The target is a phage-related protein from Streptococcus, possibly a single domain of it. Its binding site combines helical surfaces with a short strand near the N terminus and neighboring loops.

Target sequence: MHTIYFYKDKHGNQPVLDYMKELASLNSKDSRIKLNKLNDYIELLSQQGTRAGEPYIKHLEAEIWELRPLRDRILFVAWIDGSFVLLHHFVKKTQKTPRREIEKAKRELQDLKERGLKDEE

Starting antibody Fv: VH: QVELVQSGAEVKKPGESLKISCKGSGYSFGFYLIGWVRQAPGKGLEWMGIIWPGDSDTRYSPSFQGQVTISADKSISTAYLQWSSLKASDTAMYYCARPLNIVTASVFDYWGQGTLVTVSS VL: DIALTQPASVSGSPGQSITISCTGTSSDVGYLDLVSWYQQHPGKAPKLMIYEVSERPSGVSNRFSGSKSGNTASLTISGLQAEDEADYYCSSSADSGTSVVFGGGTKLTVL

In silico complex, binder last:
């Protein structure tokens, strides 16, 4: 089993966790479906790591990976001791992952490398 | 095997403090919220509140806001329910529960065995 | 201010089917799409029997089924057995899915 962490930025925001809390606060069938899929895919990552492969998980470039529940995308990285850190989410609007989202994930990874995760997750 | 193990029964006097615990195992403790549910003798179930152990974000039922403190220590996979000054009306069975979903408290799939708290003169 | 109303008790004989109702107060029909049912034997923790109106967790007998019509959710137990004698609670989300409401509970007696 692989430990999964939520990235927390220097302002205290946890983009993936905050999104999941937002979905949980909505009272709609659509938000329930999205939240259940996010949960299923995070559990799959925890159980199988990146070996789960497509269509669930895709390598993008460098250290950046993508979890693919429905139209949601979660960018993540492998971390210490076989763990993973979920960086942020976005909603798919095109076939390819937008360059800006990959660059954001790289900035988040750099921030993670500078500040660590030991006492934050 | 997901398991929630609660601390043992307590017999207390009005005005005393108390902290009871709920230890989770068999899953990534910091990922799932923990809910607390009260059941007074011969009465129904009452939702008290929840905590996300990953960031210690807490939400209370209006009936219990300011009456109890919910906390967690993710380093030992343990959630807590705490009173600063017990009342006789706090006599009840207290359950911790983990939801089916990472962040929603609407469906409790796993329950602790309960902690009986008796407050009497 | 959402409330779930259940009958205080129901009874049936072994082999019969029984239904326990759970009626929401007025306003937010959407929250009944998230109704769950719990079984509780004396001295034991509740056990999840049904979620999302009609979904059955792994390990729960198909004698237990759930449904919804209008502002009322129903739990149906077919082929009633002595061990089904317990308290049953409905539950649903409130306040945009961040809080929980339980019904008052229904005592099922098997005669």
């Amino acid at each position: 089993m692989h430990t999964i962490y939520f990235y927390k930025d220097k302002h205290g925001n946890q983009p993936v966790l905050d999104y999941m809390k937002e979905l949980a606060s909505l009272n709609s069938k659509d938000s329930r479906i999205k939240l259940n899929k996010l949960n299923d895919y995070i559990e799959l990552l925890s159980q199988q790591g990146t070996r789960a492969g497509e269509p669930y998980i895709k390598h993008l470039e460098a250290e950046i990976w993508e979890l693919r529940p429905l139209r949601d995308r979660i960018l993540f990285v492998a971390w210490i001791d076989g763990s993973f850190v979920l960086l942020h989410h976005f909603v798919k609007k095109t076939q390819k992952t937008p360059r800006r989202e990959i660059e954001k994930a790289k900035r988040e990874l750099q921030d993670l490398k500078e500040r660590g995760l030991k006492d934050e997750e | 095997q997901v398991e929630l193990v609660q601390s043992g029964a307590e017999v207390k006097k009005p005005g005393e403090s108390l902290k009871i615990s709920c230890k989770g195992s068999g899953y990534s403790f910091g990922f799932y919220l923990i809910g607390w549910v009260r059941q007074a003798p011969g009465k129904g179930l009452e939702w008290m509140g929840i905590i996300w152990p990953g960031d210690s974000d807490t939400r209370y039922s209006p009936s219990f806001q300011g009456q109890v403190t919910i906390s967690a220590d993710k380093s030992i996979s343990t959630a807590y329910l705490q009173w600063s000054s017990l009342k006789a009306s706090d006599t009840a069975m207290y359950y911790c529960a983990r939801p089916l979903n990472i962040v929603t408290a609407s469906v409790f799939d796993y329950w602790g065995q309960g902690t009986l708290v008796t407050v009497s003169s | 201010d959402i409330a779930l109303t259940q009958p205080a008790s129901v009874s049936g004989s072994p082999g019969q089917s029984i239904t326990i109702s759970c009626t929401g107060t007025s306003s937010d029909v959407g929250y009944l799409d998230l109704v769950s049912w719990y079984q509780q034997h004396p001295g034991k923790a509740p056990k999840l029997m049904i979620y999302e109106v009609s979904e059955r967790p792994s390990g729960v007998s198909n004698r237990f089924s759930g449904s919804k019509s209008g502002n009322t959710a129903s739990l149906t137990i077919s082929g009633l057995q002595a061990e089904d004698e317990a308290d049953y609670y409905c539950s649903s989300s409130a306040d945009s899915g961040t809080s929980v409401v339980f019904g008052g509970g229904t005592k099922l007696t098997v005669l």

All structures, gains, losses and neutral effects described here are computed rather than measured. Numbering is sequential along each chain; H: and L: mark the antibody's heavy and light chains, and target residues have no prefix.

Initially, H:F31 rests against I4, F6 and I42, while H:I102 and H:V103 of CDR-H3 cover M20, L35, N39 and I42. Around these largely hydrophobic contacts, H:Y32 hydrogen-bonds to E43, and H:D55 and H:D57 form salt bridges with K21. This design is the first lead.

Step 1 introduces H:S28G + H:F31W in CDR-H1, a change predicted to destabilize binding. In the lead, the serine grazes M1 and S46, and the phenylalanine sits between strand and helix. Tryptophan may be too bulky there, and glycine may loosen the loop, but the variant has no reliable modelled pose in which to check either idea.

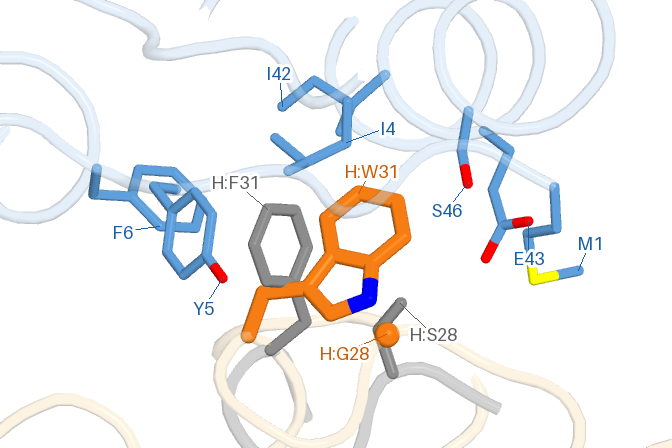
H:F31W and H:S28G near I4, F6 and I42, with old side chains gray, new ones orange and target residues blue. Each close-up shows one of several predicted models, with close polar atoms joined by dashes; the text counts only contacts that most of the models share.

In step 2, H:N101G + L:S96D is computed to be unfavorable. H:N101 of CDR-H3 originally contacts L35 and hydrogen-bonds to N36, while L:S96 of CDR-L3 lies against S25, bonded backbone to backbone. Glycine removes a contacting side chain, and aspartate brings a charge into close quarters. The variant cannot be placed with confidence, so its contacts are unknown.

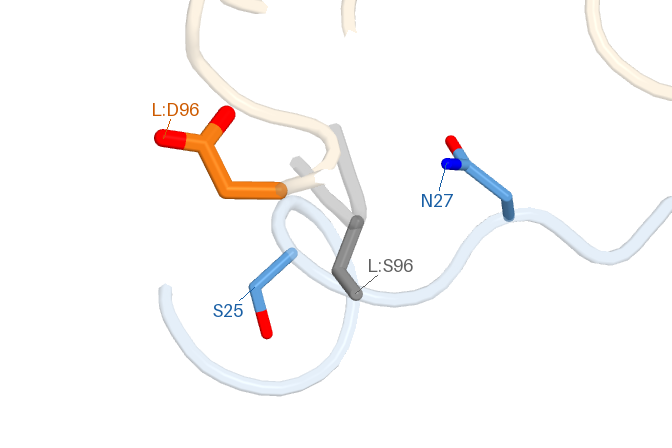
L:S96D beside S25 and N27.

For step 3, H:N101G + L:G30R + L:T98A, the predicted outcome is a wash, and the lead stays. H:G101 gives up L35 and N36 and only brushes N39, L:A98 loses the threonine's contact with S25, and L:R30 in CDR-L1 skims N27 as glycine did. The lost contacts appear dispensable in this combination, which makes L:S96D the likelier cause of the loss in step 2.

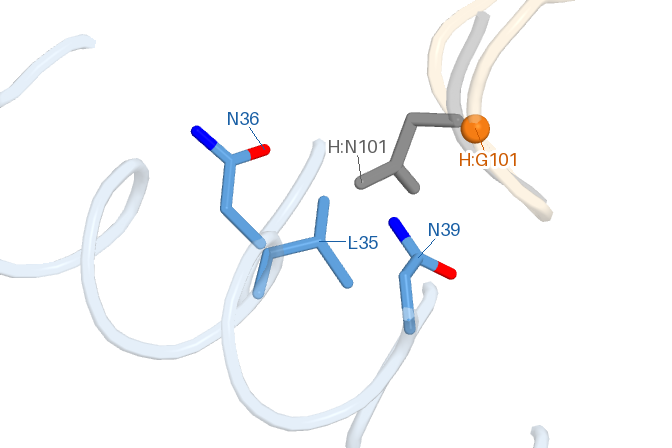
H:N101G with L35, N36 and N39.

Step 4, H:I102L + L:L34D + L:E52S, is expected to disfavor complex formation. H:I102 normally nestles against M20, N39 and I42, with its backbone bonded to N39. L:L34 leans on R32, and L:E52 lies at the fringe of R32 and N36. Leucine's different branching could spoil the fit, as could replacing the nonpolar surface beside R32. No dependable pose emerges, and the cause remains open.

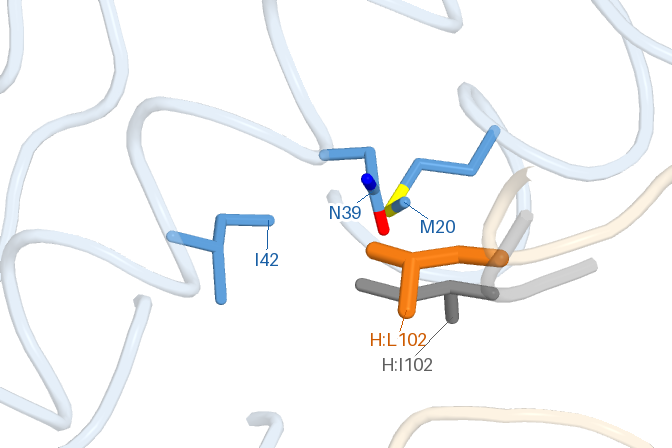
H:I102L among M20, N39 and I42.

In step 5, the binder bearing H:F31L is predicted to engage the target far more tightly than the current lead does. Leucine touches the same I4, F6 and I42 as phenylalanine, so the contact partners alone do not explain the gain. A smaller, more adaptable hydrophobic side chain plausibly fits better, consistent with the loss when tryptophan was present in step 1. H:F31L is carried forward.

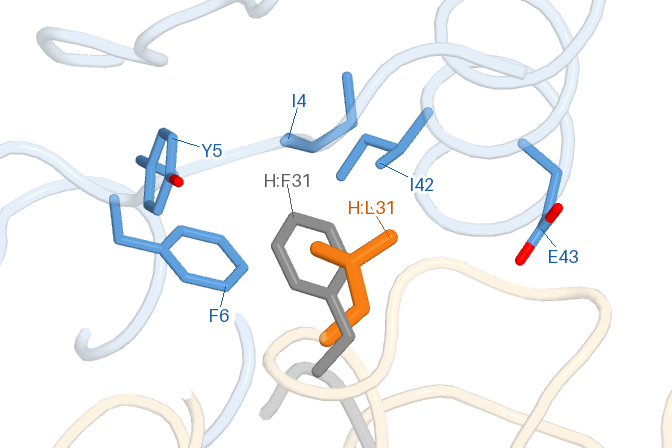
H:F31L with I4, F6 and I42.

Step 6 makes H:Y27N + H:D55E + H:T104A, and the computed verdict is destabilizing. In CDR-H2, the longer H:E55 keeps a hydrogen bond to Q14 and reaches L17, but loses the K21 salt bridge. H:W52 and H:D57 also let go of K21. H:A104 trades a faint contact with L35 for one with A24. Gains elsewhere, including a bond from H:N27 to the M1 backbone and an L:E52 salt bridge with R32, apparently cannot offset the disruption around K21.

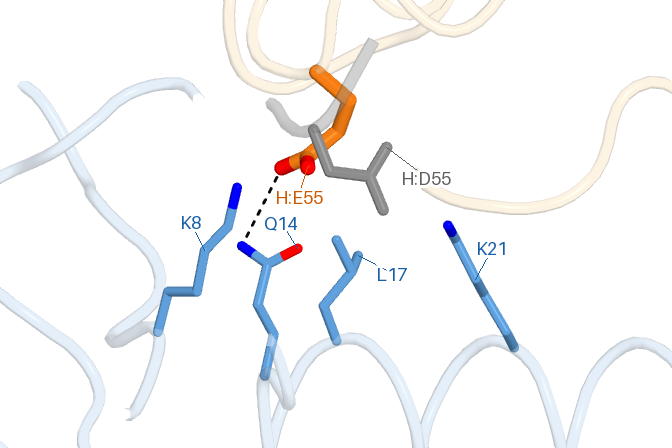
H:D55E with K8, Q14, L17 and K21.

In step 7, H:V103E is modelled as strongly unfavorable. The valine sits against M20, K21 and L35, whereas the glutamate variant yields no trustworthy pose. Despite the nearby lysine, stripping water from a carboxylate to bury it between methionine and leucine probably costs too much.

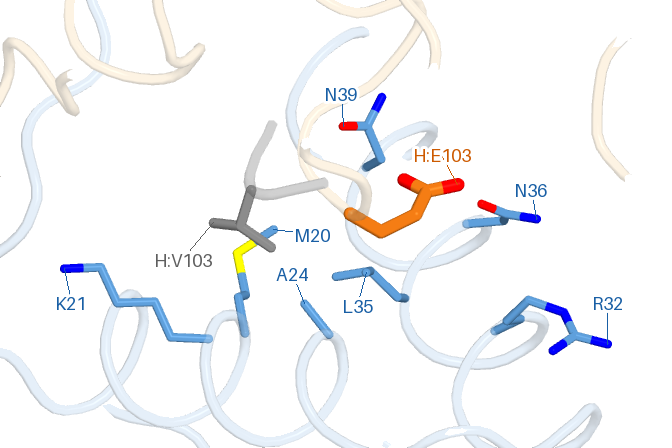
H:V103E laid onto the earlier design's pose, near M20, K21 and L35.

For step 8, H:G30L + H:Y32M + H:D55T, the predicted outcome against the current lead is a large loss. H:G30 has no persistent contact, but H:Y32 bonds to E43 and H:D55 engages Q14 and K21. Methionine lacks the tyrosine hydroxyl, threonine lacks the aspartate charge, and leucine restricts the backbone more than glycine. Any of these could contribute, and the variant's placement is too uncertain to tell.

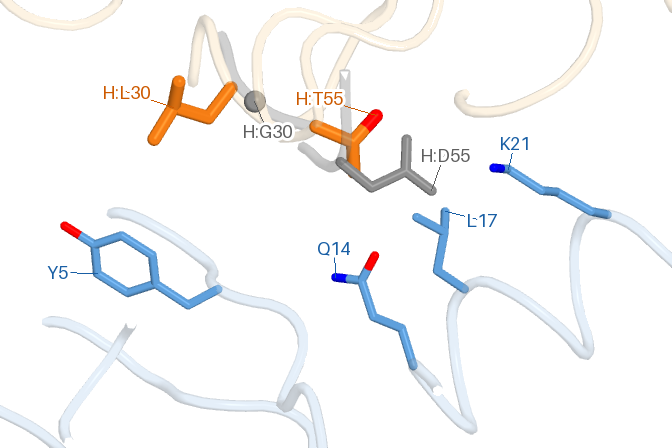
H:D55T and H:G30L with Y5, Q14, L17 and K21.

Step 9, L:G30R alone, is expected to leave complex formation unaffected. Glycine and arginine both hydrogen-bond to N27 through their backbone, which may explain why the side chain matters little. The lead is unchanged.

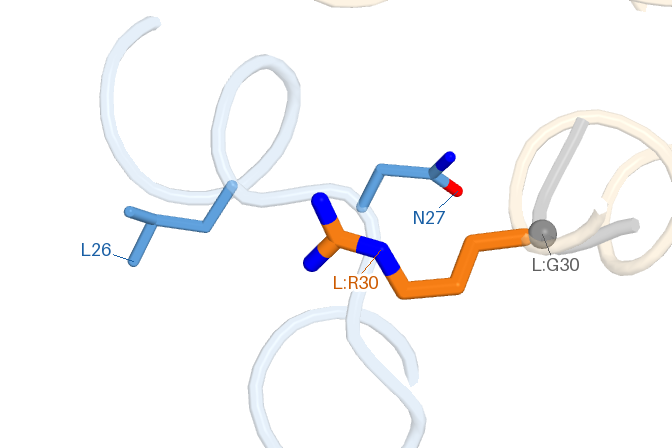
L:G30R beside L26 and N27.

In step 10, the binder bearing H:N101V + H:F108I + L:G30R is predicted to bind more tightly than the current lead. H:V101 gives up the N36 hydrogen bond but rests on L35 as well as N39, suggesting that a small hydrophobic group suits this helical face. Neither residue at H:108 holds a target contact, L:R30 now only grazes N27, and L:D33 gains a salt bridge with R32. Valine is a plausible contributor, though its effect is not isolated. All three substitutions are kept.

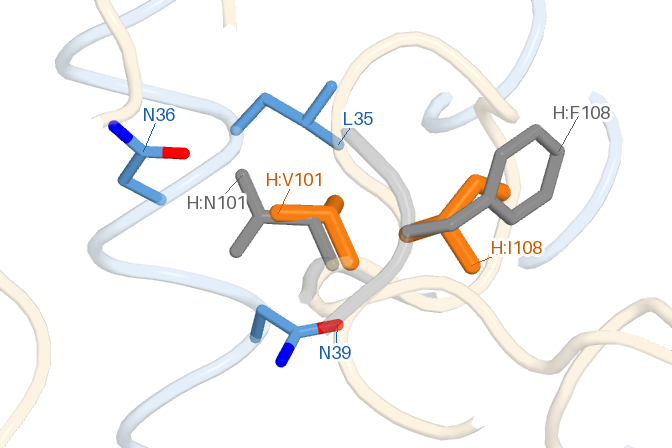
H:N101V and H:F108I with L35, N36 and N39.

Step 11 introduces H:G54W + L:G97N, computed to stabilize binding. Where H:G54 of CDR-H2 merely approached D119, tryptophan spreads over Y5, F6 and L117 and hydrogen-bonds to Q14 and the F6 backbone. Its broad ring and polar NH seem suited to this mixed surface. In CDR-L3, L:N97 meets A24 and bonds to its backbone, where glycine had no lasting contact. H:T104 also settles against A24, although H:R59 comes near the like-charged K21. Either substitution may supply the gain, and both enter the lead.

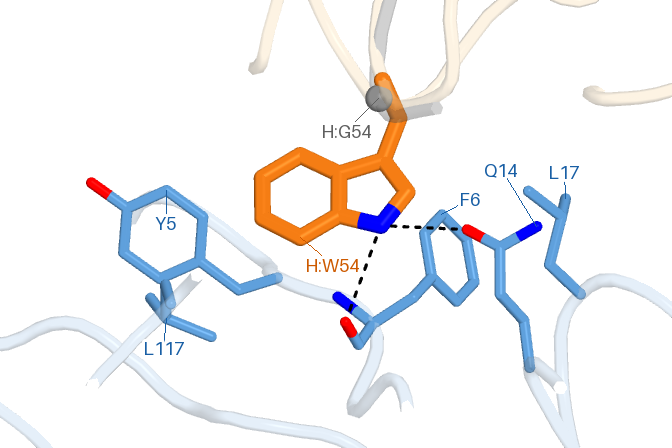
H:G54W with Y5, F6, Q14 and L117.

In step 12, H:G30T + H:D109A is predicted to be unfavorable. Threonine loses the glycine's light touch on F6, and H:109 in CDR-H3 has no stable contact before or after. The damage seems indirect: H:W54 loses its bond to the F6 backbone, and H:D55 loses its Q14 packing and K21 salt bridge.

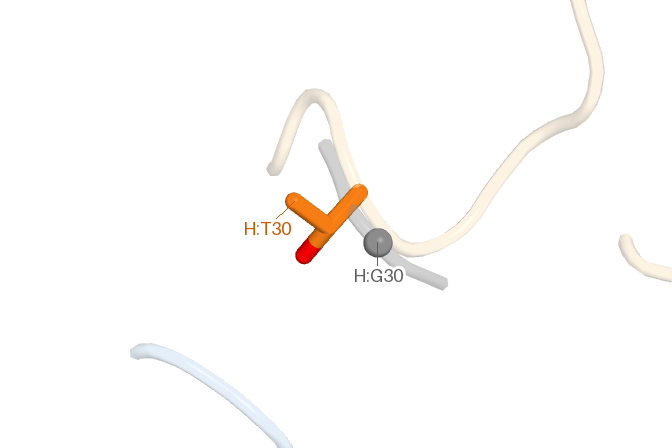
H:G30T, with no target residue close enough to be drawn.

For step 13, L:D33R, the computed binding outcome is a loss. Reversing this CDR-L1 charge removes the salt bridge with R32, and the arginine instead lies against N27 and hydrogen-bonds to it. Farther away, the H:W54 bond to F6 and the H:D55 packing against Q14 disappear. The new polar contact appears a poor exchange for complementary charges.

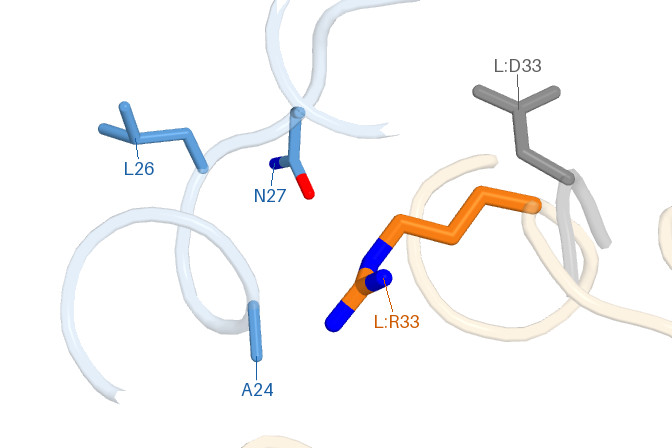
L:D33R near A24, L26 and N27, with the old binder laid onto the new pose.

Step 14, H:G30T alone, is expected to disfavor complex formation. Threonine brushes I4 instead of F6, while H:D55 no longer packs against Q14, nor H:T104 against A24. This substitution could therefore account for step 2 without H:D109A. Glycine may permit a loop shape that keeps other contacts aligned.

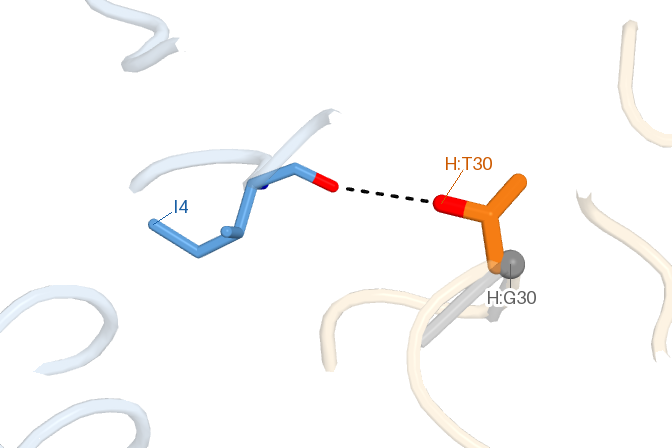
H:G30T beside I4.

In step 15, the binder bearing H:Y27R + H:S28G + H:G30A is predicted to bind far less tightly than the current lead. Where tyrosine hardly reached M1, arginine lies along M1 and H2 and bonds to T3 and the M1 backbone. L:N97 also gains a bond to the L26 backbone. However, H:G28 loses the serine's bond to the I4 backbone, H:A30 leaves F6, H:L31 leaves I42, and H:W54 loses L117 and its F6 bond. New contacts at the target's terminus seem to come at the expense of more valuable ones along the strand.

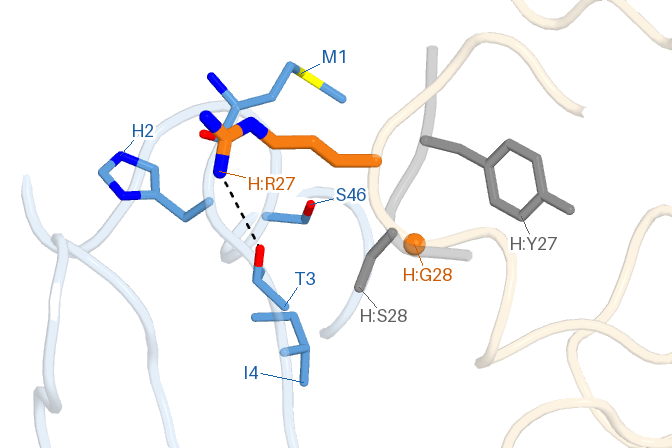
H:Y27R and H:S28G with target residues M1, H2, T3 and I4.

Step 16 makes H:Y27F + L:D33R, and the modelled verdict is destabilizing. Phenylalanine, like tyrosine, scarcely meets M1. L:R33 bonds to the N27 backbone but again forfeits the R32 salt bridge, and H:T104 loses its packing against A24. Given step 13, charge reversal is the likelier cause.

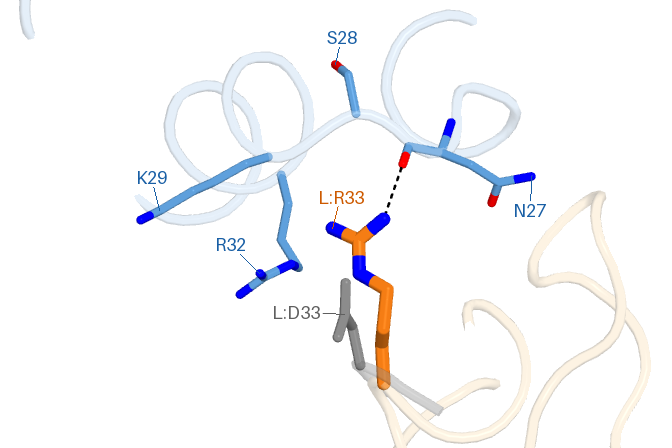
L:D33R with target residues N27, S28, K29 and R32.

The best design overall is the lead from step 11, predicted to bind far better than the start. It carries H:F31L + H:G54W + H:N101V + H:F108I + L:G30R + L:G97N.

Final antibody Fv: VH: QVELVQSGAEVKKPGESLKISCKGSGYSFGLYLIGWVRQAPGKGLEWMGIIWPWDSDTRYSPSFQGQVTISADKSISTAYLQWSSLKASDTAMYYCARPLVIVTASVIDYWGQGTLVTVSS VL: DIALTQPASVSGSPGQSITISCTGTSSDVRYLDLVSWYQQHPGKAPKLMIYEVSERPSGVSNRFSGSKSGNTASLTISGLQAEDEADYYCSSSADSNTSVVFGGGTKLTVL

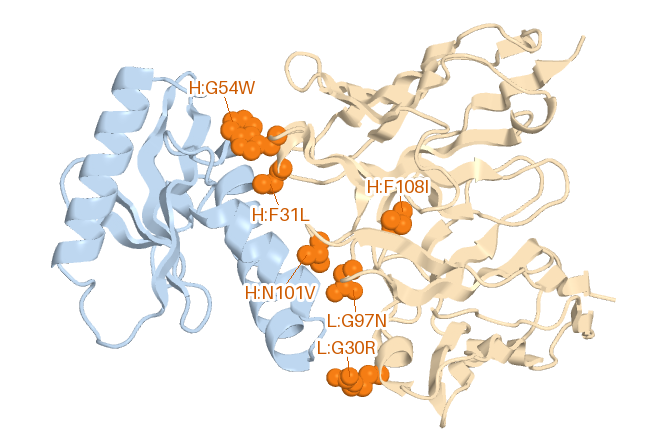
The whole final complex, with the target pale blue, the binder pale orange and side chains that differ from the start as orange spheres.

Against this target, the predictions favor a center of compact hydrophobic side chains: leucine at H:31 against I4, F6 and I42, and valine, isoleucine and valine at H:101 to H:103 across M20, L35 and N39. The leucine has the clearest individual support. Tryptophan at H:54, over Y5, F6 and L117, and asparagine at L:97, beside A24, are favored as a pair.

Around that center, the favored design keeps hydrogen-bonding residues at H:S28 for the I4 backbone and H:Y32 for E43, with aspartates at H:55 and H:57 for K21 and at L:33 for R32. Glycine is preferred at H:30, whereas L:30 accepts glycine or arginine. The predictions argue against an acid at H:103, an aromatic ring at H:31 and a positive charge at L:33, and, less directly, against replacing H:D55, placing an acid at L:96, or gaining N-terminal contacts at the cost of those along the strand.